Tuning a minibinder against Vng0743h

The target, Vng0743h from an unclassified Halorubrum: MEDAFVAIDDPDHSSDLLREAAAYAVGADAELVLYFPLTPEEFEESQESLDKIGRVEHKDYADEDAQTVAKQFVDDIAREPLADFDVEYSVVTDVTEEIDAGRIIELAEERGCDHVYTTGRRRSPTGKAMFGDTTQQLILNFSGFVTVRTN

The starting binder, 68 residues long: SEEKEKAIKIILEYVKEKEREKAEKLLKEFSTEALKYLVEKAKKFGGKYSFLLRMITRYIIMWRRQNQ

Backbone model:
């Protein structure tokens, strides 16, 4: 299987990662799986905000859960970087306390991916990178290729 | 109002430059209470909350386009 799994761990800085994965996918005639997780806190904050704003504005914004909203957000951030590439992609959202290599490997194998693209960083409320061990664990345990976009 | 315009200005700092004009038009339709809530969230979490604010605002913009 030749498809590529792209872990979008920092949506504000994902354009270069997406372009790199897309360039590979065009060359390999492969598809992309875009993975965008929320922590339970991020999920709850999103649901609360949609619910509060919906009540104030008398709109049904909260009819969709935060994971569906996250999927639409991934489509939006992928639009520009992928615009110049003839690639297909699907989106996987998730709600998980931690993003670790085991979760990435499981999802990539389920989706038939033998390439994983990641930045090796995780967004954090404190600004501290929380993703450090994941790259090492991917290298040790993933049967395939791992591409890490560094600073 | 002046309070509303100030809130919108703060929120737009979390929106991509190229999308700010569309977002501003939509935010002007929000009540001052909703805008204050969004500002309160942004202030509480600072720049680390920026992607959530963008995600929610973008979704509301798209929702309104589809449900008009």
């Amino acid at each position: 299987m030749e498809d590529a799994f792209v872990a979008i761990d920092d949506p504000d800085h994902s354009s270069d990662l997406l372009r790199e994965a897309a360039a590979y996918a065009v060359g390999a005639d492969a598809e992309l799986v875009l993975y965008f997780p929320l922590t339970p806190e991020e999920f709850e904050e999103s649901q609360e905000s949609l619910d509060k704003i919906g009540r104030v504005e008398h709109k049904d914004y909260a009819d969709e859960d935060a994971q569906t909203v996250a999927k639409q957000f991934v489509d939006d951030i992928a639009r520009e970087p992928l615009a110049d590439f003839d690639v297909e992609y699907s989106v996987v959202t998730d709600v998980t306390e931690e993003i670790d290599a085991g979760r990435i490997i499981e999802l990539a194998e389920e989706r038939g991916c033998d390439h994983v693209y990641t930045t090796g960083r995780r967004r954090s409320p404190t600004g501290k990178a929380m993703f450090g061990d994941t790259t090492q664990q991917l290298i040790l345990n993933f049967s395939g290729f791992v591409t890490v976009r560094t600073n | 109002s002046e309070e509303k315009e100030k809130a919108i200005k703060i929120i737009l700092e979390y929106v991509k430059e190229k999308e700010r004009e569309k977002a501003e038009k939509l935010l002007k339709e929000f009540s001052t209470e909703a805008l204050k809530y969004l500002v309160e969230k942004a202030k509480k979490f600072g720049g680390k909350y920026s992607f959530l604010l963008r995600m929610i605002t973008r979704y509301i913009i798209m929702w309104r386009r589809q449900n008009q």

The target's site is mostly helical. Hydrophobic residues such as Phe36, Leu38, Leu50, Ile53, Val69 and Phe73 lie among acidic ones, including Asp12, Glu42, Glu57 and Asp76, with a loop running through Lys59 and Tyr61. The binder meets it mainly with helices 3 and 4.

Nothing here was measured: every structure and effect on binding is computed. Each trial changes the running best binder, and its changes are kept only if the prediction improves.

Trial 1. Glu19Arg, in helix 2, is predicted to stabilize the complex. Glu19 sat near the target's Asp76, while arginine just grazes the target's Asp12. With so little new contact, relief of charge repulsion is the likely benefit. Arg19 is kept.

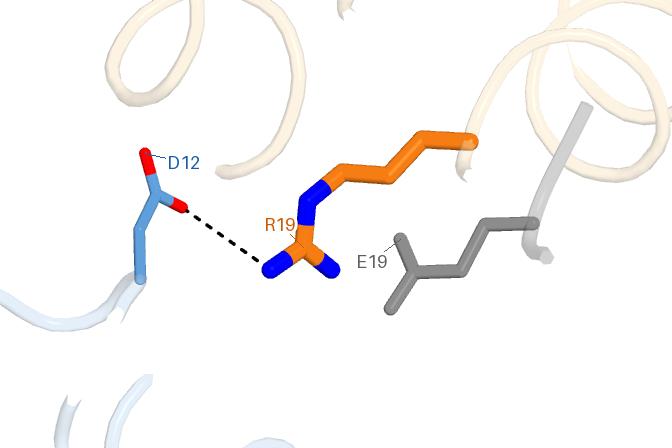
Glu19Arg near the target's Asp12, with the old binder laid onto the new pose, the old side chain gray, the new one orange and target residues blue. Each close-up shows one of several predicted models, with close polar atoms joined by dashes; the text follows the consensus of the predictions, so the two can differ.

Trial 2. With Lys48Phe in a loop and Arg58His in helix 4, the binder is predicted to bind worse. Phe48 rests more fully on the target's Pro125. His58 still touches the target's Asp76 but loses arginine's salt bridge to it, which may outweigh the added packing.

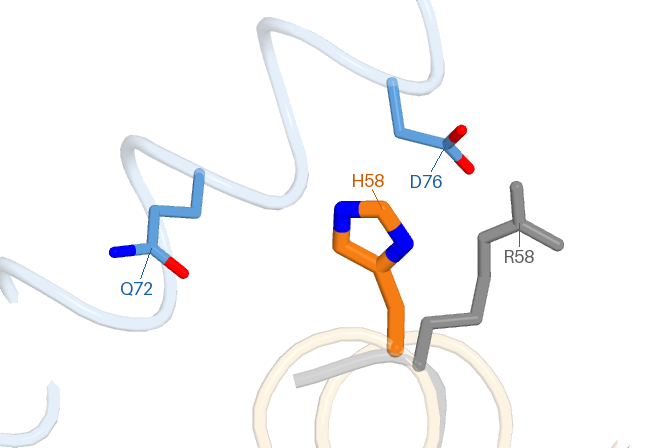
Arg58His with the target's Gln72 and Asp76.

Trial 3. With Arg64Glu, in helix 4, binding is expected to fall sharply. Arg64 formed a salt bridge with the target's Glu57 and a hydrogen bond to its Tyr61. The variant cannot be placed reliably, but in these surroundings the reversal probably turns attraction to Glu57 into repulsion.

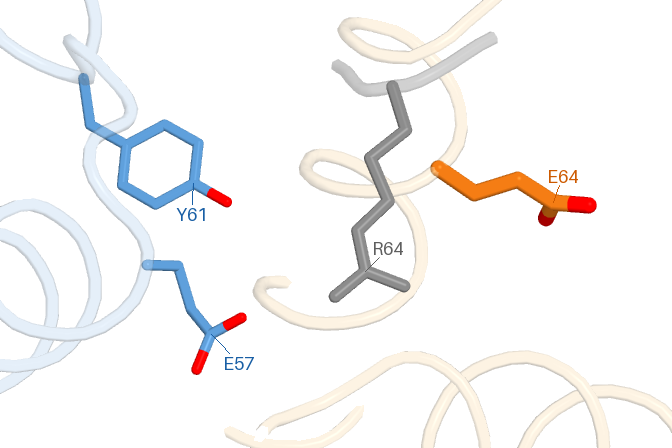
Arg64Glu with the target's Glu57 and Tyr61.

Trial 4. The form carrying Phe45Tyr, Phe51Lys and Ile60Met is predicted to perform worse than the running best. Tyr45, in helix 3, still leans on the target's Glu45. In helix 4, Lys51 pairs with the target's Glu42 but gives up phenylalanine's packing against Leu38, Phe73 and Arg123, while Met60 lets go of the target's Leu50 and Tyr61. Either loss could be responsible.

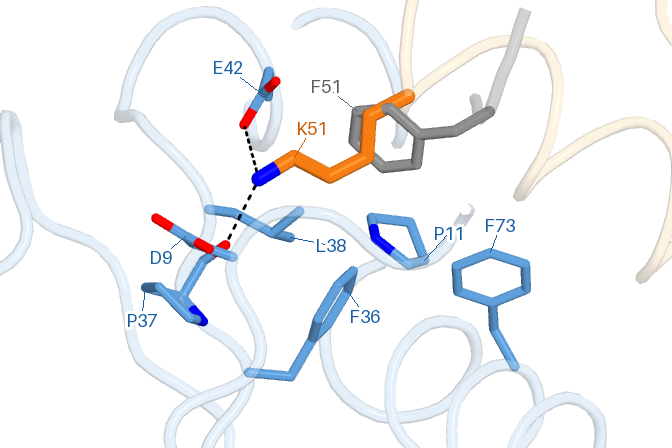
Phe51Lys with the target's Asp9, Pro11, Phe36, Pro37, Leu38, Glu42 and Phe73.

Trial 5. The Tyr37His and Arg54Met variant is modelled as a much poorer binder. His37, in helix 3, preserves tyrosine's contacts with the target's Ser49, Lys52 and Ile53. Met54, in helix 4, stays on the target's Phe73 but drops the salt bridge to its Asp12, making the missing charge the likelier cause.

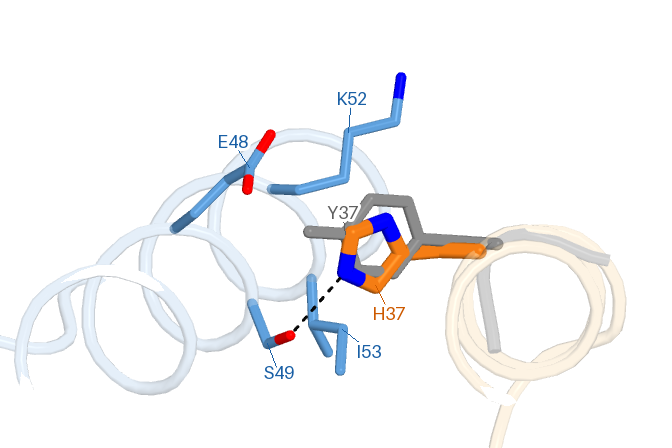
Tyr37His with the target's Glu48, Ser49, Lys52 and Ile53.

Trial 6. Ala34Ile with Arg64Asn greatly impairs predicted binding. Ile34, in helix 3, reaches beyond the target's Ile53 to Val56 and Glu57, but the binder's Leu38 loses its hold on Ile53. Asn64 hydrogen-bonds to the target's Lys59 and Tyr61, leaving Glu57 without its salt bridge. Crowding and the lost pairing may both contribute.

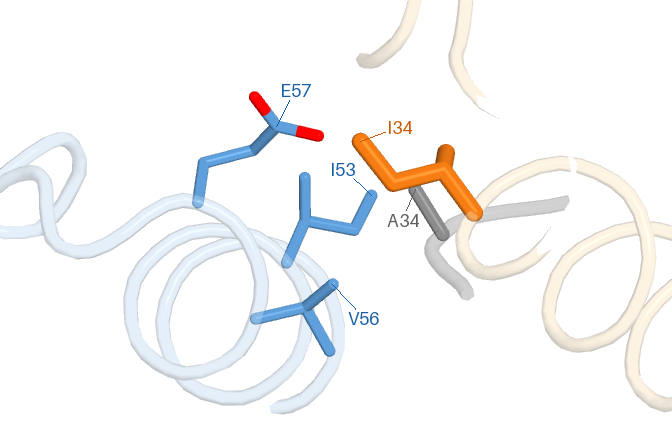
Ala34Ile with the target's Ile53, Val56 and Glu57.

Trial 7. Arg58Trp and Gln66His, both in helix 4, destabilize the modelled complex. Position 66 has no lasting contact either way. Trp58 spreads over the target's Gln72, Phe73 and Asp76 but cannot form a salt bridge, suggesting again that extra packing does not replace this charge.

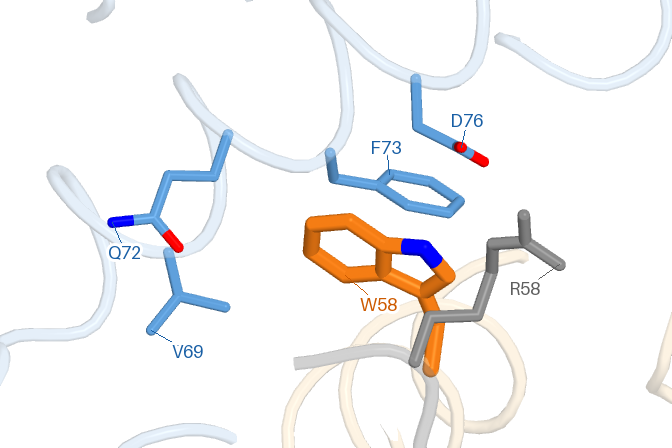
Arg58Trp with the target's Val69, Gln72, Phe73 and Asp76.

Trial 8. With Phe30His, Ala34Ser and Arg64Glu in place, the binder is predicted to bind better. Loop residue Phe30 only brushed the target's Glu57, whereas histidine rests against it and hydrogen-bonds to the target's Tyr61. Ser34 trades contact with the target's Ile53 for a hydrogen bond to Glu57, and Glu64 pairs with the target's Lys59 instead of Glu57. Elsewhere, the binder's Lys16 and Arg19 gain salt bridges to the target's Asp76.

Arg64Glu fared badly alone, so its companions seem to accommodate it, perhaps by giving Glu57 new partners. All three changes are kept.

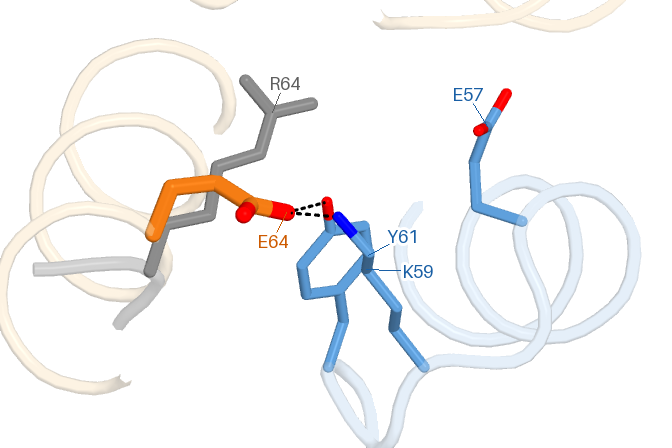
Arg64Glu with the target's Glu57, Lys59 and Tyr61.

Trial 9. With Phe51Arg, binding is expected to decrease. Like lysine earlier, arginine bonds to the target's Glu42 and Pro37 backbone but abandons Leu38, Phe73 and Arg123. This time the change stands alone, so the largely hydrophobic pocket appears to prefer an aromatic ring to a charge.

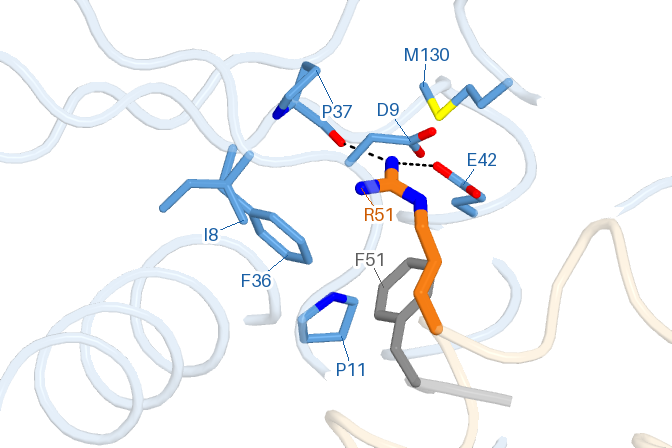
Phe51Arg with the target's Ile8, Asp9, Pro11, Phe36, Pro37, Glu42 and Met130.

Trial 10. The Leu52Arg form is predicted to perform far worse than the running best. Leu52, in helix 4, lay against the target's Glu42. Arginine might seem a natural partner for that acid, yet no dependable pose emerges. The longer, charged side chain may simply not fit.

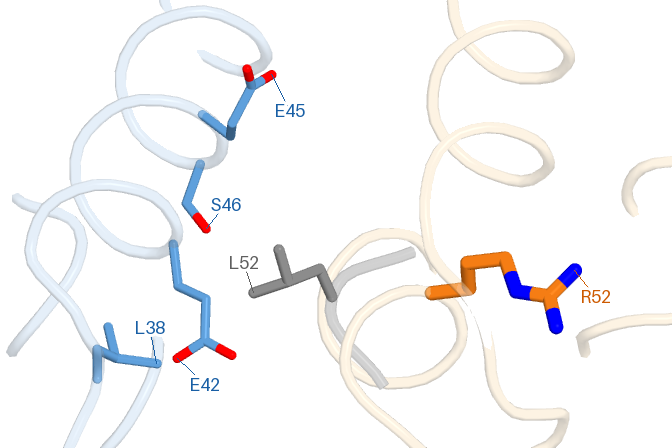
Leu52Arg, laid onto the earlier design's pose, with the target's Leu38, Glu42, Glu45 and Ser46.

Trial 11. The Leu53Tyr variant is modelled as a much weaker binder. Neither side chain at this helix 4 position touches the target consistently, so direct contacts do not explain it. The binder's Lys16, Glu33 and Phe51 each lose an interaction, hinting that the bulky ring disturbs the binder's own packing.

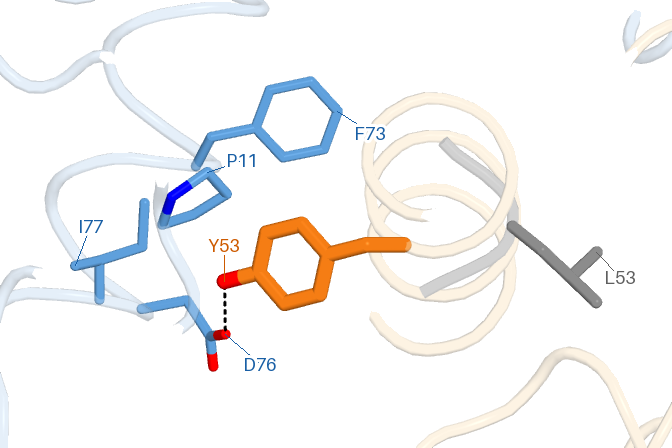
Leu53Tyr with the target's Pro11, Phe73, Asp76 and Ile77.

Trial 12. Combining Leu52Ala, Ile56Leu and Trp63Tyr in helix 4 severely impairs predicted binding. Positions 52 and 56 come away from the target's Glu42 and Ser46, and Tyr63 only skims the target's Lys59 to Tyr61 loop, which tryptophan covered. The pose shifts, and the binder's Phe51 leaves the target's Pro11 and Phe36. No one change can be singled out.

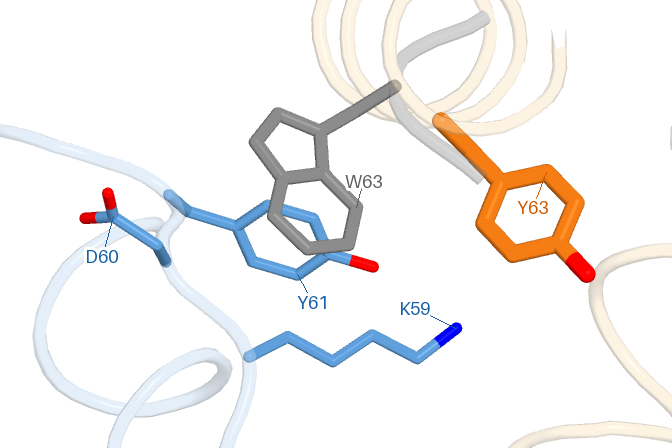
Trp63Tyr with the target's Lys59, Asp60 and Tyr61.

Trial 13. Met55Arg and Tyr59His, in helix 4, strongly destabilize the predicted complex. Met55 lay on the target's Val69, Ala70 and Phe73, and Tyr59 on its Leu50, Tyr61, Glu64 and Val69. The variant's placement is uncertain, but burying arginine in methionine's hydrophobic patch would probably be costly.

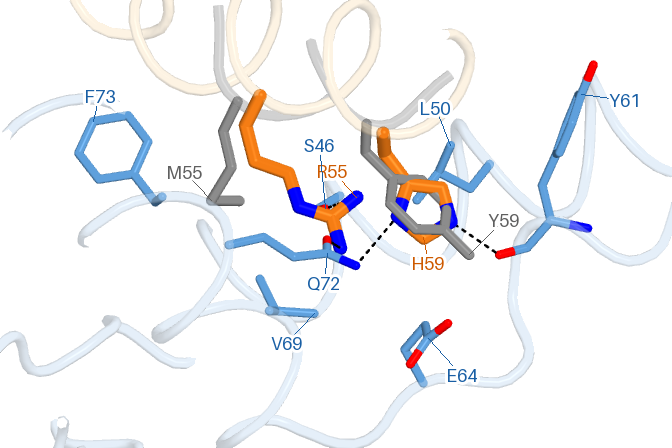
Tyr59His and Met55Arg with the target's Ser46, Leu50, Tyr61, Glu64, Val69, Gln72 and Phe73.

Trial 14. With Lys16Glu, Tyr49Pro and Tyr59Ile, the binder is computed to bind far worse. Glu16, in a loop, forfeits lysine's bonds to the target's Asp76. Ile59 retains only the target's Leu50 and loses the hydrogen bond to the Tyr61 backbone. Position 49 has no stable contact before or after, though proline could strain its loop. Any of these may matter.

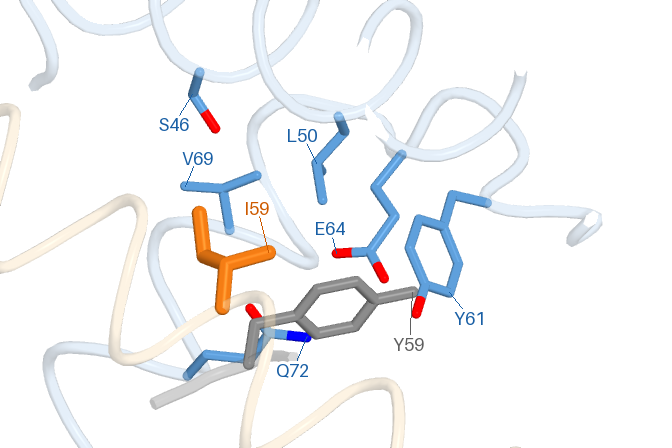
Tyr59Ile with the target's Ser46, Leu50, Tyr61, Glu64, Val69 and Gln72.

Trial 15. With the loop changes His30Asp and Tyr49Phe, binding is expected to drop steeply. No trustworthy pose is found. Tyr49 had no persistent target contact, so suspicion falls on Asp30, which would put a negative charge where histidine met the target's Glu57.

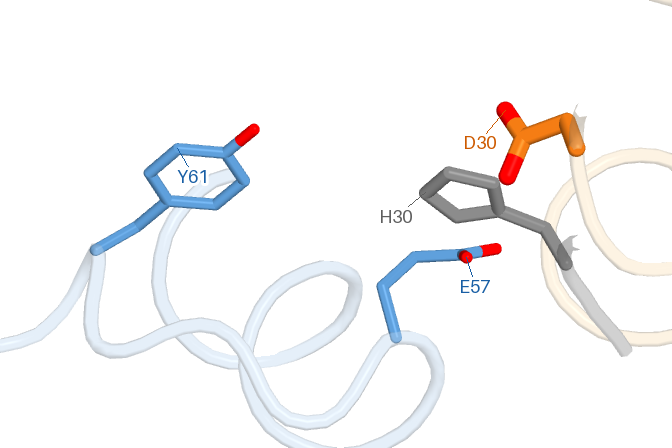
His30Asp with the target's Glu57 and Tyr61.

Trial 16. The form with Arg54Lys and Tyr59His is predicted to outperform the running best. Lys54 preserves arginine's contacts with the target's Asp12 and Phe73. His59 packs less widely than tyrosine but holds the target's Leu50, Val69 and Tyr61 backbone. Nearby, the binder's Ile56 reaches Leu50 and its Trp63 hydrogen-bonds to the target's Asp60 backbone, perhaps reflecting a closer fit.

Both changes are kept, and neither can claim the credit alone. Histidine's acceptability here also points to Met55Arg as the problem in trial 13.

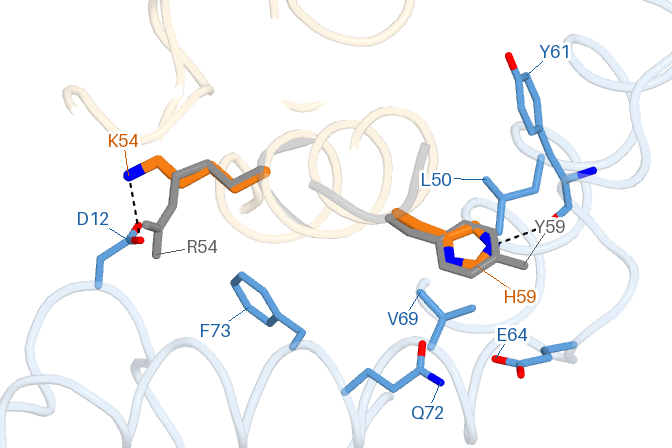
Tyr59His and Arg54Lys with the target's Asp12, Leu50, Tyr61, Glu64, Val69, Gln72 and Phe73.

That design is the overall best, carrying Glu19Arg, Phe30His, Ala34Ser, Arg54Lys, Tyr59His and Arg64Glu. It is predicted to bind far better than the start, with a confidently modelled interface.

The final binder: SEEKEKAIKIILEYVKEKRREKAEKLLKEHSTESLKYLVEKAKKFGGKYSFLLKMITRHIIMWERQNQ

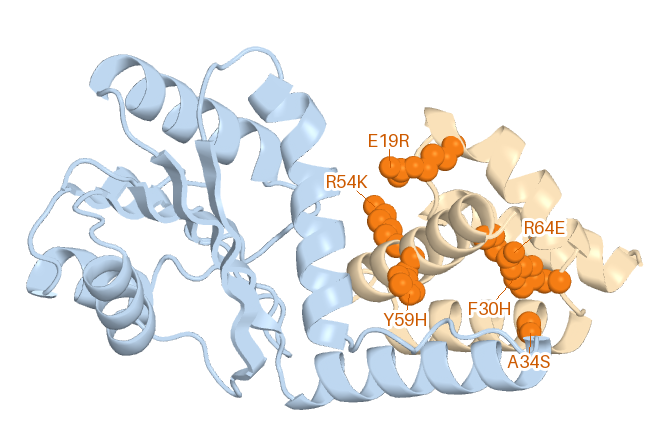
The whole final complex, with the target pale blue, the binder pale orange and side chains that differ from the start as orange spheres.

For this target, the predictions favor a hydrophobic face on the binder's helix 4: Phe51 in the pocket by the target's Phe36 and Leu38, Met55 on its Val69 and Phe73, and Leu52, Ile56, Ile60 and Trp63 alongside, with Leu53 apparently supporting them. Binder position 59 suits a ring that can hydrogen-bond to the target's Tyr61 backbone.

Around that face, they favor positive binder residues at 54, facing the target's Asp12, and at 16, 19 and 58, facing its Asp76. The binder's His30 and Ser34 supply polar partners for the target's Tyr61 and Glu57, and Glu64 is favored only in their company.

They argue against positive charges at binder positions 51, 52 and probably 55, extra bulk at 53, and acids near the target's Asp76 or Glu57 without compensating partners. Several of these preferences rest on combined changes and remain inferences.